# Side-chain changes in a minibinder for shikimate kinase

Our target is shikimate kinase from Nitrososphaerota: MIVITGNPGVGKHTISKKLSQKLGFPILDLNQIAIQNKVYQKNDHTLDVDTKKLAEITKKLVKKDTIVVGHLAPYVIERSQPSLAIILRKNPYKLIPIYKKRKYTQKKIIENIGSEILGIIEYDSIVRFGMKKTRQINATNLSPNQIINKIMLAIKRKFKGDKVDWLDLVANKGDLAKFFPNKK

We start from this 67-residue minibinder: MSSGFPRPNPRPVTPEEQAGLDRAEREAREAGLSNEETALRILRFAREAEVPSEALYEAQIKALLGL

Here is the predicted structure of the unmutated complex.
Amino acid sequence: MIVITGNPGVGKHTISKKLSQKLGFPILDLNQIAIQNKVYQKNDHTLDVDTKKLAEITKKLVKKDTIVVGHLAPYVIERSQPSLAIILRKNPYKLIPIYKKRKYTQKKIIENIGSEILGIIEYDSIVRFGMKKTRQINATNLSPNQIINKIMLAIKRKFKGDKVDWLDLVANKGDLAKFFPNKK
Amino acid sequence: MSSGFPRPNPRPVTPEEQAGLDRAEREAREAGLSNEETALRILRFAREAEVPSEALYEAQIKALLGL
Repeated sequence: MIVITGNPGVGKHTISKKLSQKLGFPILDLNQIAIQNKVYQKNDHTLDVDTKKLAEITKKLVKKDTIVVGHLAPYVIERSQPSLAIILRKNPYKLIPIYKKRKYTQKKIIENIGSEILGIIEYDSIVRFGMKKTRQINATNLSPNQIINKIMLAIKRKFKGDKVDWLDLVANKGDLAKFFPNKK
Repeated sequence: MSSGFPRPNPRPVTPEEQAGLDRAEREAREAGLSNEETALRILRFAREAEVPSEALYEAQIKALLGL
């Protein structure tokens, strides 16, 4: 099992399709499974996924050679299942127009951008799968083929992962308060 | 699909874990570290103790804003 995860808009589906074509592995899309099996609740304009039910359904559907794609993978996939977990990362300033095009609320935009800046998907993936199985790829300025080449190197244990520091980028632009407003 | 924060079905942070986050912040500030360096010290503690990411996120925001 290979996990492809990352925040919305980082290109997970394009990469999973190309990786599936290269390896001959089927794709298991966690978001599609959640929708098809109705393991979510609508709260206003958001979908809250029941990760326990999704994990149970997913466990029945996975095969030995499966590509699992979705931002929920660190919360659904068990530690022992993947041999490799790839985290796609993207410059938060390039994610904002993608989220606006998807008509995310301002609250949802700020939450997803804050999560990318602080690297929460990396933290949760390392806690879930361990440092040895987890590799980051900064997808910001890479073509899909360049990303696939890094994944192939990671499979061969010849790629240690990218360092991603969005906090320094955002701080140097003076934008921390924009993405981390005072709580009330 | 919801992503980022909060995590679906997060476990609550323990009082001991929260005290560890608070101590990491206090020690970094007493050492004269920047807000960003303080947030990194909090992350280091959280990773070692496997603190719930929601509590880590809140502690890092507080440190970054100097609150």

Every structure and every effect on binding you will meet here is a computer prediction, not a laboratory measurement.

## 1. Ala46Val

We begin in the binder's second helix, where Ala46 rests against the target's Tyr123 and hydrogen-bonds to it through the backbone. The predicted verdict on Ala46Val is a far worse binder. The mutant cannot be placed on the target with confidence. Perhaps branched valine prevents the close approach that the hydrogen bond needs.

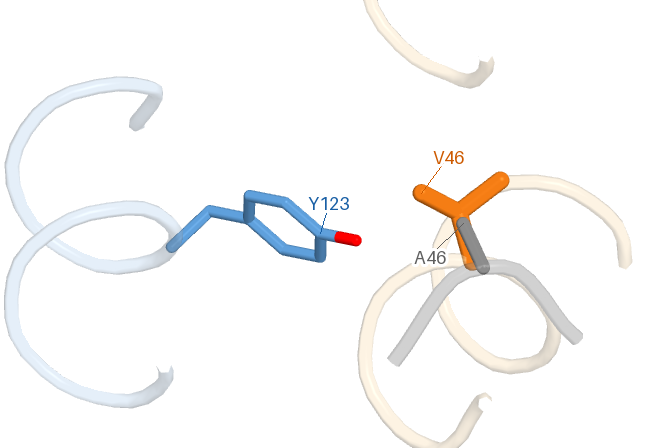
Ala46Val laid onto the earlier pose near target Tyr123, with the old side chain gray, the new one orange and the target blue. Throughout, dashed lines are the polar contacts of just the one model drawn; the text follows the consensus of the predictions, so the two can differ.

## 2. Ser3Tyr

Ser3, in the binder's opening loop, has no consistent partner. With Ser3Tyr, we see essentially no change in predicted binding. The tyrosine reaches target Phe180, but the binder shifts and its Gln60 leaves target Leu118. Gain and loss may cancel, and we keep serine.

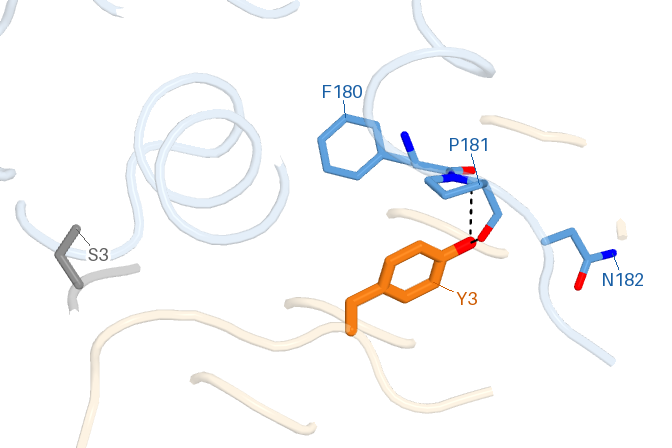
Ser3Tyr near target Phe180, Pro181 and Asn182, with the old binder overlaid on the new pose.

## 3. Ser53Thr

In the binder's third helix, Ser53 touches target Tyr123 and hydrogen-bonds to target Asp124. Our model suggests that Ser53Thr severely hinders recognition of the target. No reliable arrangement emerges. Threonine keeps the hydroxyl, so its extra methyl is the likely problem.

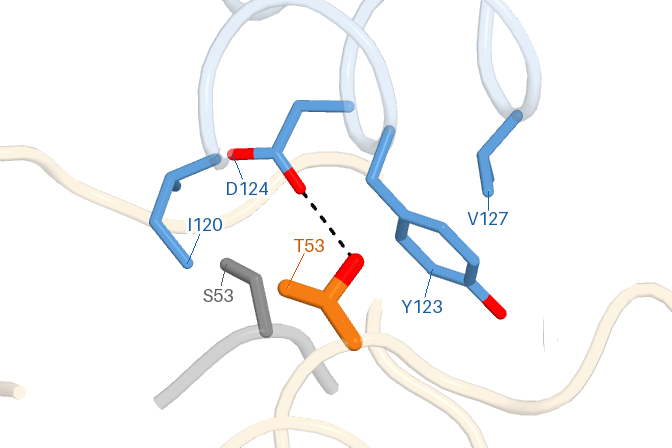
Ser53Thr with target Ile120, Tyr123, Asp124 and Val127.

## 4. Glu36Gly

Glu36, in the binder's second helix, only grazes target Ala171. The Glu36Gly mutant's predicted affinity sinks below the running best. Its placement is uncertain, and so light a contact explains little, but flexible glycine may loosen the helix.

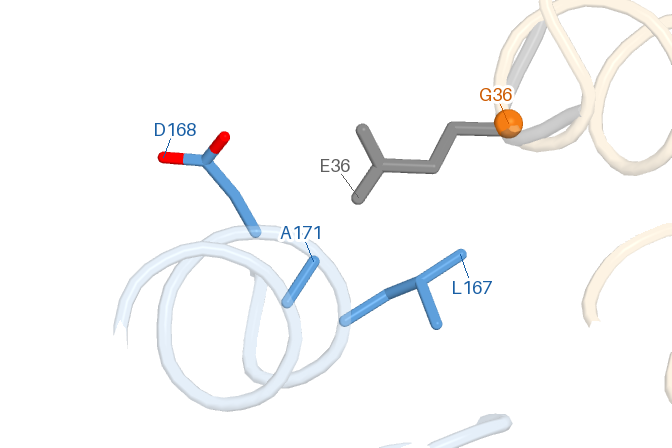
Glu36Gly laid onto the earlier pose near target Leu167, Asp168 and Ala171.

## 5. Gly4Trp

Back in the binder's opening loop, Gly4 makes no lasting contact. Gly4Trp, compared with the running best, is predicted to roughly preserve affinity. The large ring merely brushes target Leu47, presumably burying too little surface to matter. Glycine stays.

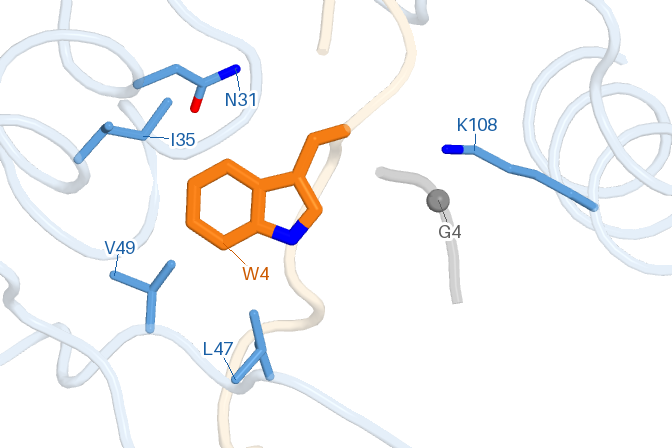
Gly4Trp near target Ile35, Leu47 and Val49, with the old binder overlaid on the new pose.

## 6. Arg47Leu

Now take Arg47, which leans on target Tyr123 from the binder's second helix. Arg47Leu comes out of the prediction as a better binder and becomes the running best. Leucine keeps that contact and adds target Ile126. A compact hydrocarbon probably suits this nonpolar patch better than a long, charged chain.

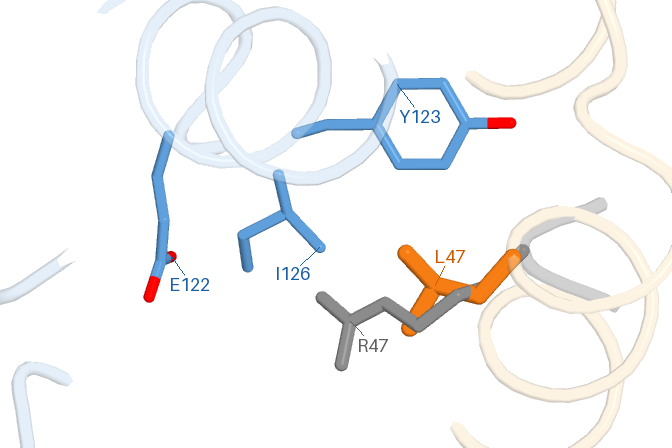
Arg47Leu with target Glu122, Tyr123 and Ile126.

## 7. Ile61Met

Ile61, in the binder's third helix, now touches target Leu118 and Phe180. Ile61Met gives us a better predicted binder, and we carry it forward. Methionine itself touches only Phe180, but the binder repositions: its Asn9 hydrogen-bonds to target Thr51, its Tyr57 meets target Gly114, and its Leu64 meets target Phe180. Meanwhile, binder Phe5 leaves target Asn31, Ala34 and Ile35. The flexible side chain may help by letting its neighbours settle.

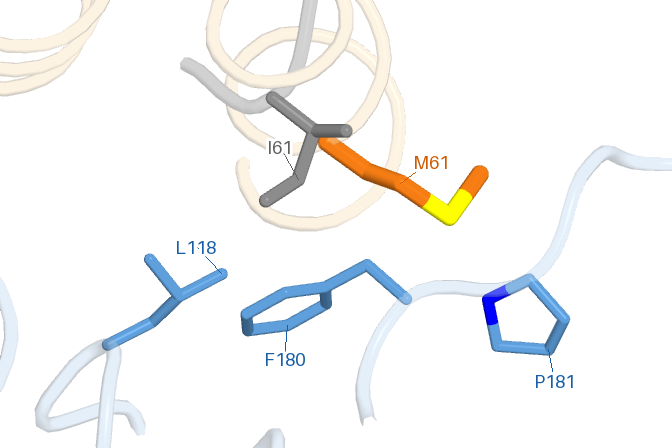
Ile61Met with target Leu118, Phe180 and Pro181.

## 8. Leu64Met

One turn along, binder Leu64 lies against target Leu167 and Phe180. Our model suggests that Leu64Met greatly impairs recognition. Methionine retains only Leu167, and the shifted binder loses its Pro8 and Asn9 contacts with target Thr51 and its Tyr57 contact with target Gly114. Leucine's forked tip may be what bridges the two hydrophobic partners.

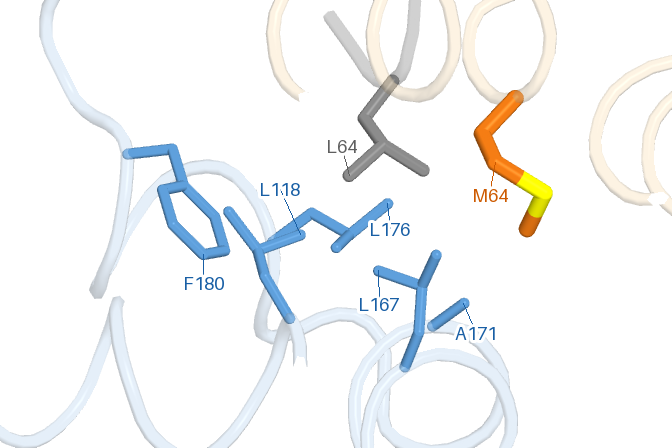
Leu64Met with target Leu167, Leu176 and Phe180.

## 9. Val51Ile

Val51, in the loop between the binder's second and third helices, makes a backbone hydrogen bond to target Tyr123. The Val51Ile mutant's computed affinity falls below the running best. That bond survives, while binder Asn9 loses its bond to target Thr51. The local contacts do not tell us why.

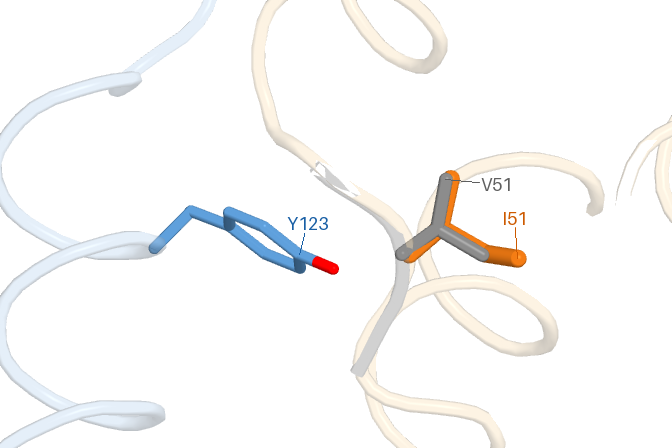
Val51Ile with target Tyr123.

## 10. Tyr57His

From the binder's third helix, Tyr57 spans target Gly114, Leu118, Ile120 and Phe180. Tyr57His, compared with the running best, is predicted to reduce affinity sharply. We get no trustworthy complex to inspect, but the smaller, more polar histidine probably covers this greasy surface poorly.

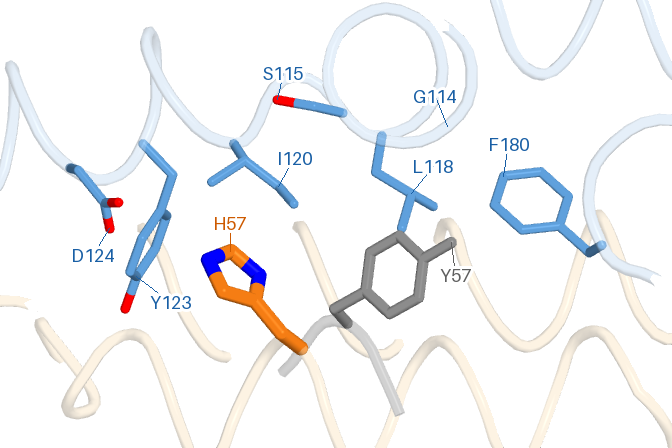
Tyr57His with target Gly114, Leu118, Ile120 and Phe180.

## 11. Glu36Ser

We return to binder Glu36, which now rests on target Leu167 and Ala171. The prediction marks Glu36Ser as a far worse binder. As with glycine, no dependable placement appears. Both replacements are short and favor helices less than glutamate does, so reach, helix stability or both may matter.

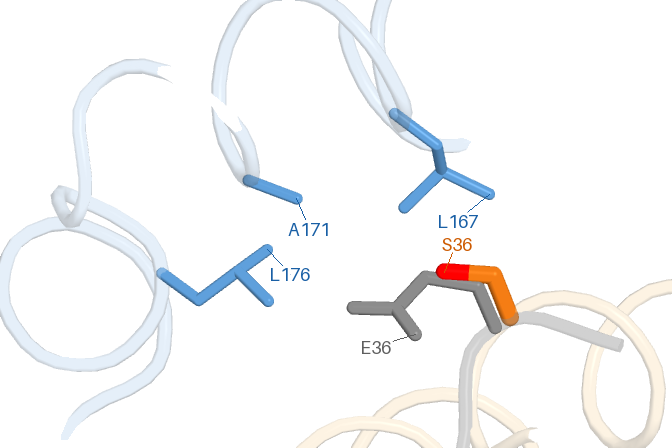
Glu36Ser with target Leu167, Ala171 and Leu176.

## 12. Leu43Arg

Leu43, in the binder's second helix, touches target Tyr123. Leu43Arg yields a better predicted binder, our new running best. Arginine still lies against Tyr123, and it adds hydrogen bonds to the backbone of target Leu118 and Gly119 and a salt bridge to target Glu122. Binder Leu47 also regains contact with target Ile126. Arginine's stalk plausibly does leucine's job while its charged tip finds polar partners.

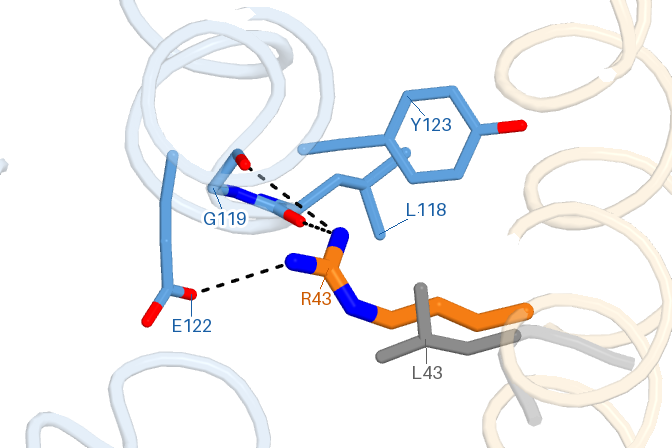
Leu43Arg with target Leu118, Gly119, Glu122 and Tyr123.

## 13. Arg7Asn

In the binder's opening loop, Arg7 touches target Tyr75 and forms a salt bridge with target Asp124. Our model suggests that Arg7Asn enhances recognition, so we keep it. Asparagine gives up the bridge but holds on to Tyr75, which binder Pro6 now touches too. Binder Ser2 gains a hydrogen bond to target Lys108, and the backbone of binder Gly4 gains one to target Glu111. The shorter residue may let the whole loop fit better.

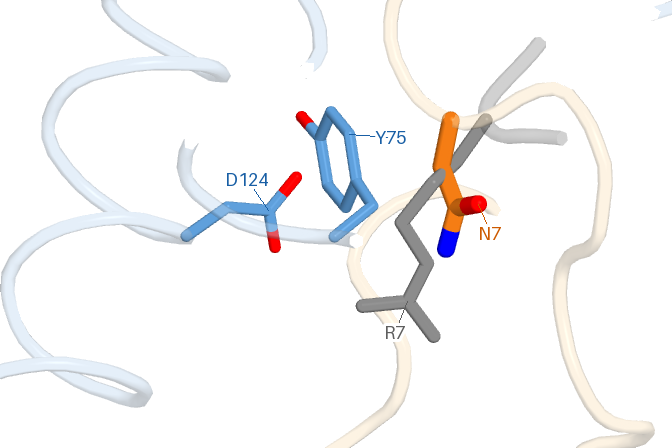
Arg7Asn with target Tyr75 and Asp124.

## 14. Val51Phe

Binder Val51 still bonds to target Tyr123 through its backbone. The Val51Phe mutant's expected affinity drops far below the running best. Again the bond persists and the losses lie elsewhere: binder Ser2, Phe5 and Pro6 leave target Lys108, Ile120 and Ser115, respectively. Together with isoleucine, this suggests that bulk here indirectly disturbs the opening loop.

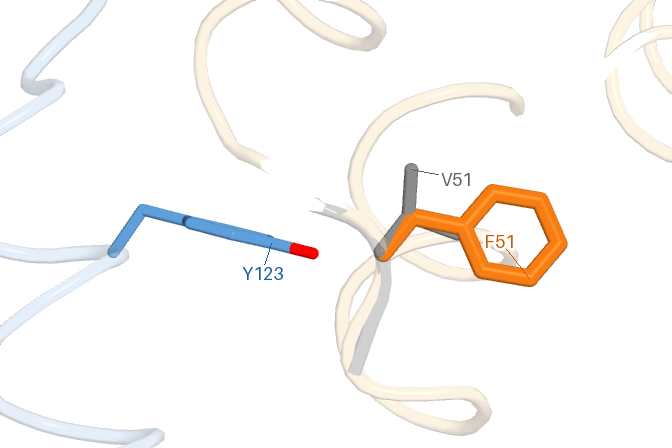
Val51Phe with target Tyr123.

## 15. Ala46Ile

Binder Ala46 still sits against target Tyr123, with its backbone hydrogen bond in place. Ala46Ile, compared with the running best, is predicted to weaken affinity greatly. Isoleucine finds no stable contact, the binder moves, and its Ser2, Gly4 and Phe5 lose contacts. As with valine, crowding is the likely cause.

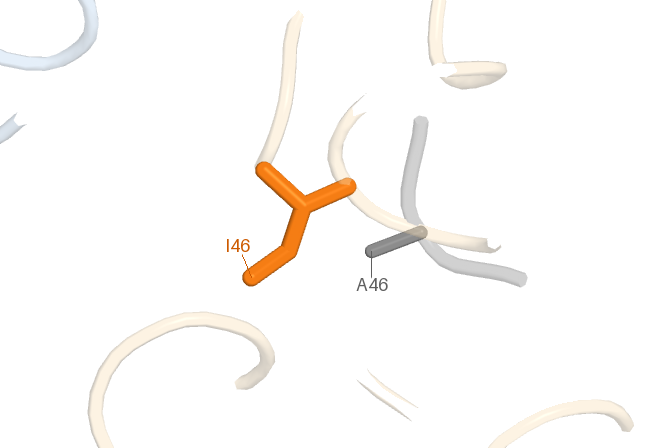
Ala46Ile, with the old binder overlaid on the new pose and no target residue near enough to draw.

## 16. Asn9Ser

Asn9, in the binder's opening loop, hydrogen-bonds to both the backbone and the side chain of target Thr51. The computed verdict on Asn9Ser is a worse binder. Serine holds neither bond, probably because it is too short. The loop rearranges: binder Pro6 trades target Tyr75 for Glu111, binder Asn7 and Pro8 gain contacts with that tyrosine, and binder Ser2 and Gly4 lose their hydrogen bonds.

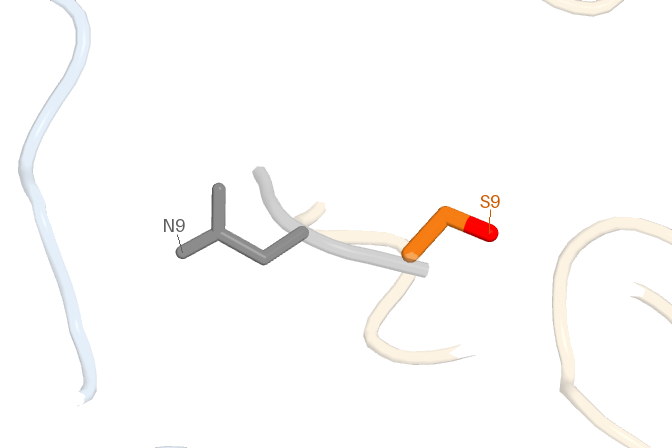
Asn9Ser, with the old binder overlaid on the new pose and no target residue near enough to draw.

## What this target wants

Our best design overall carries Arg47Leu, Ile61Met, Leu43Arg and Arg7Asn. Its interface is confidently modelled, and it is predicted to bind far better than the start.

Here is its sequence: MSSGFPNPNPRPVTPEEQAGLDRAEREAREAGLSNEETALRIRRFALEAEVPSEALYEAQMKALLGL

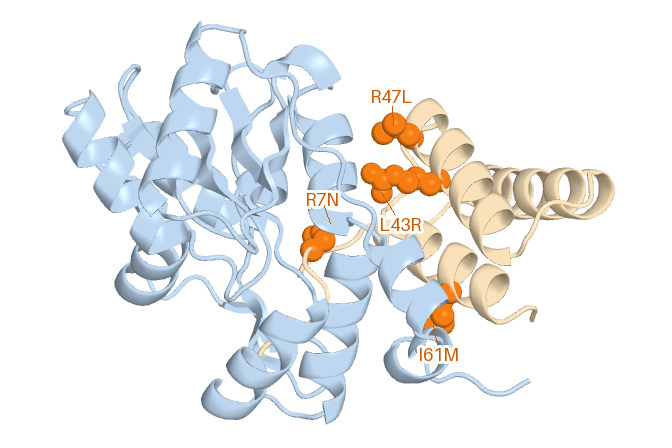
The final complex, with the target pale blue, the binder pale orange and the changed side chains as orange spheres.

So what do the predictions favor? Around target Tyr123, they favor a snug collar of compact binder residues: Ala46, Val51 and Ser53, whose hydroxyl can bond to target Asp124. Beside these, they prefer leucine at binder position 47, facing target Ile126, and arginine at 43, reaching target Glu122 and the nearby backbone.

On the hydrophobic surface around target Leu118, Leu167 and Phe180, they favor the binder's aromatic Tyr57, flexible Met61 and branched Leu64, with the long Glu36 alongside. In the binder's opening loop, they favor asparagine at 7, against target Tyr75, and at 9, bonded to target Thr51. Large aromatics at binder positions 3 and 4 bring no clear predicted gain.

As for what to avoid in the binder, the predictions argue against added bulk at 46, 51 and 53, shorter side chains at 9 and 36, histidine at 57 and methionine at 64.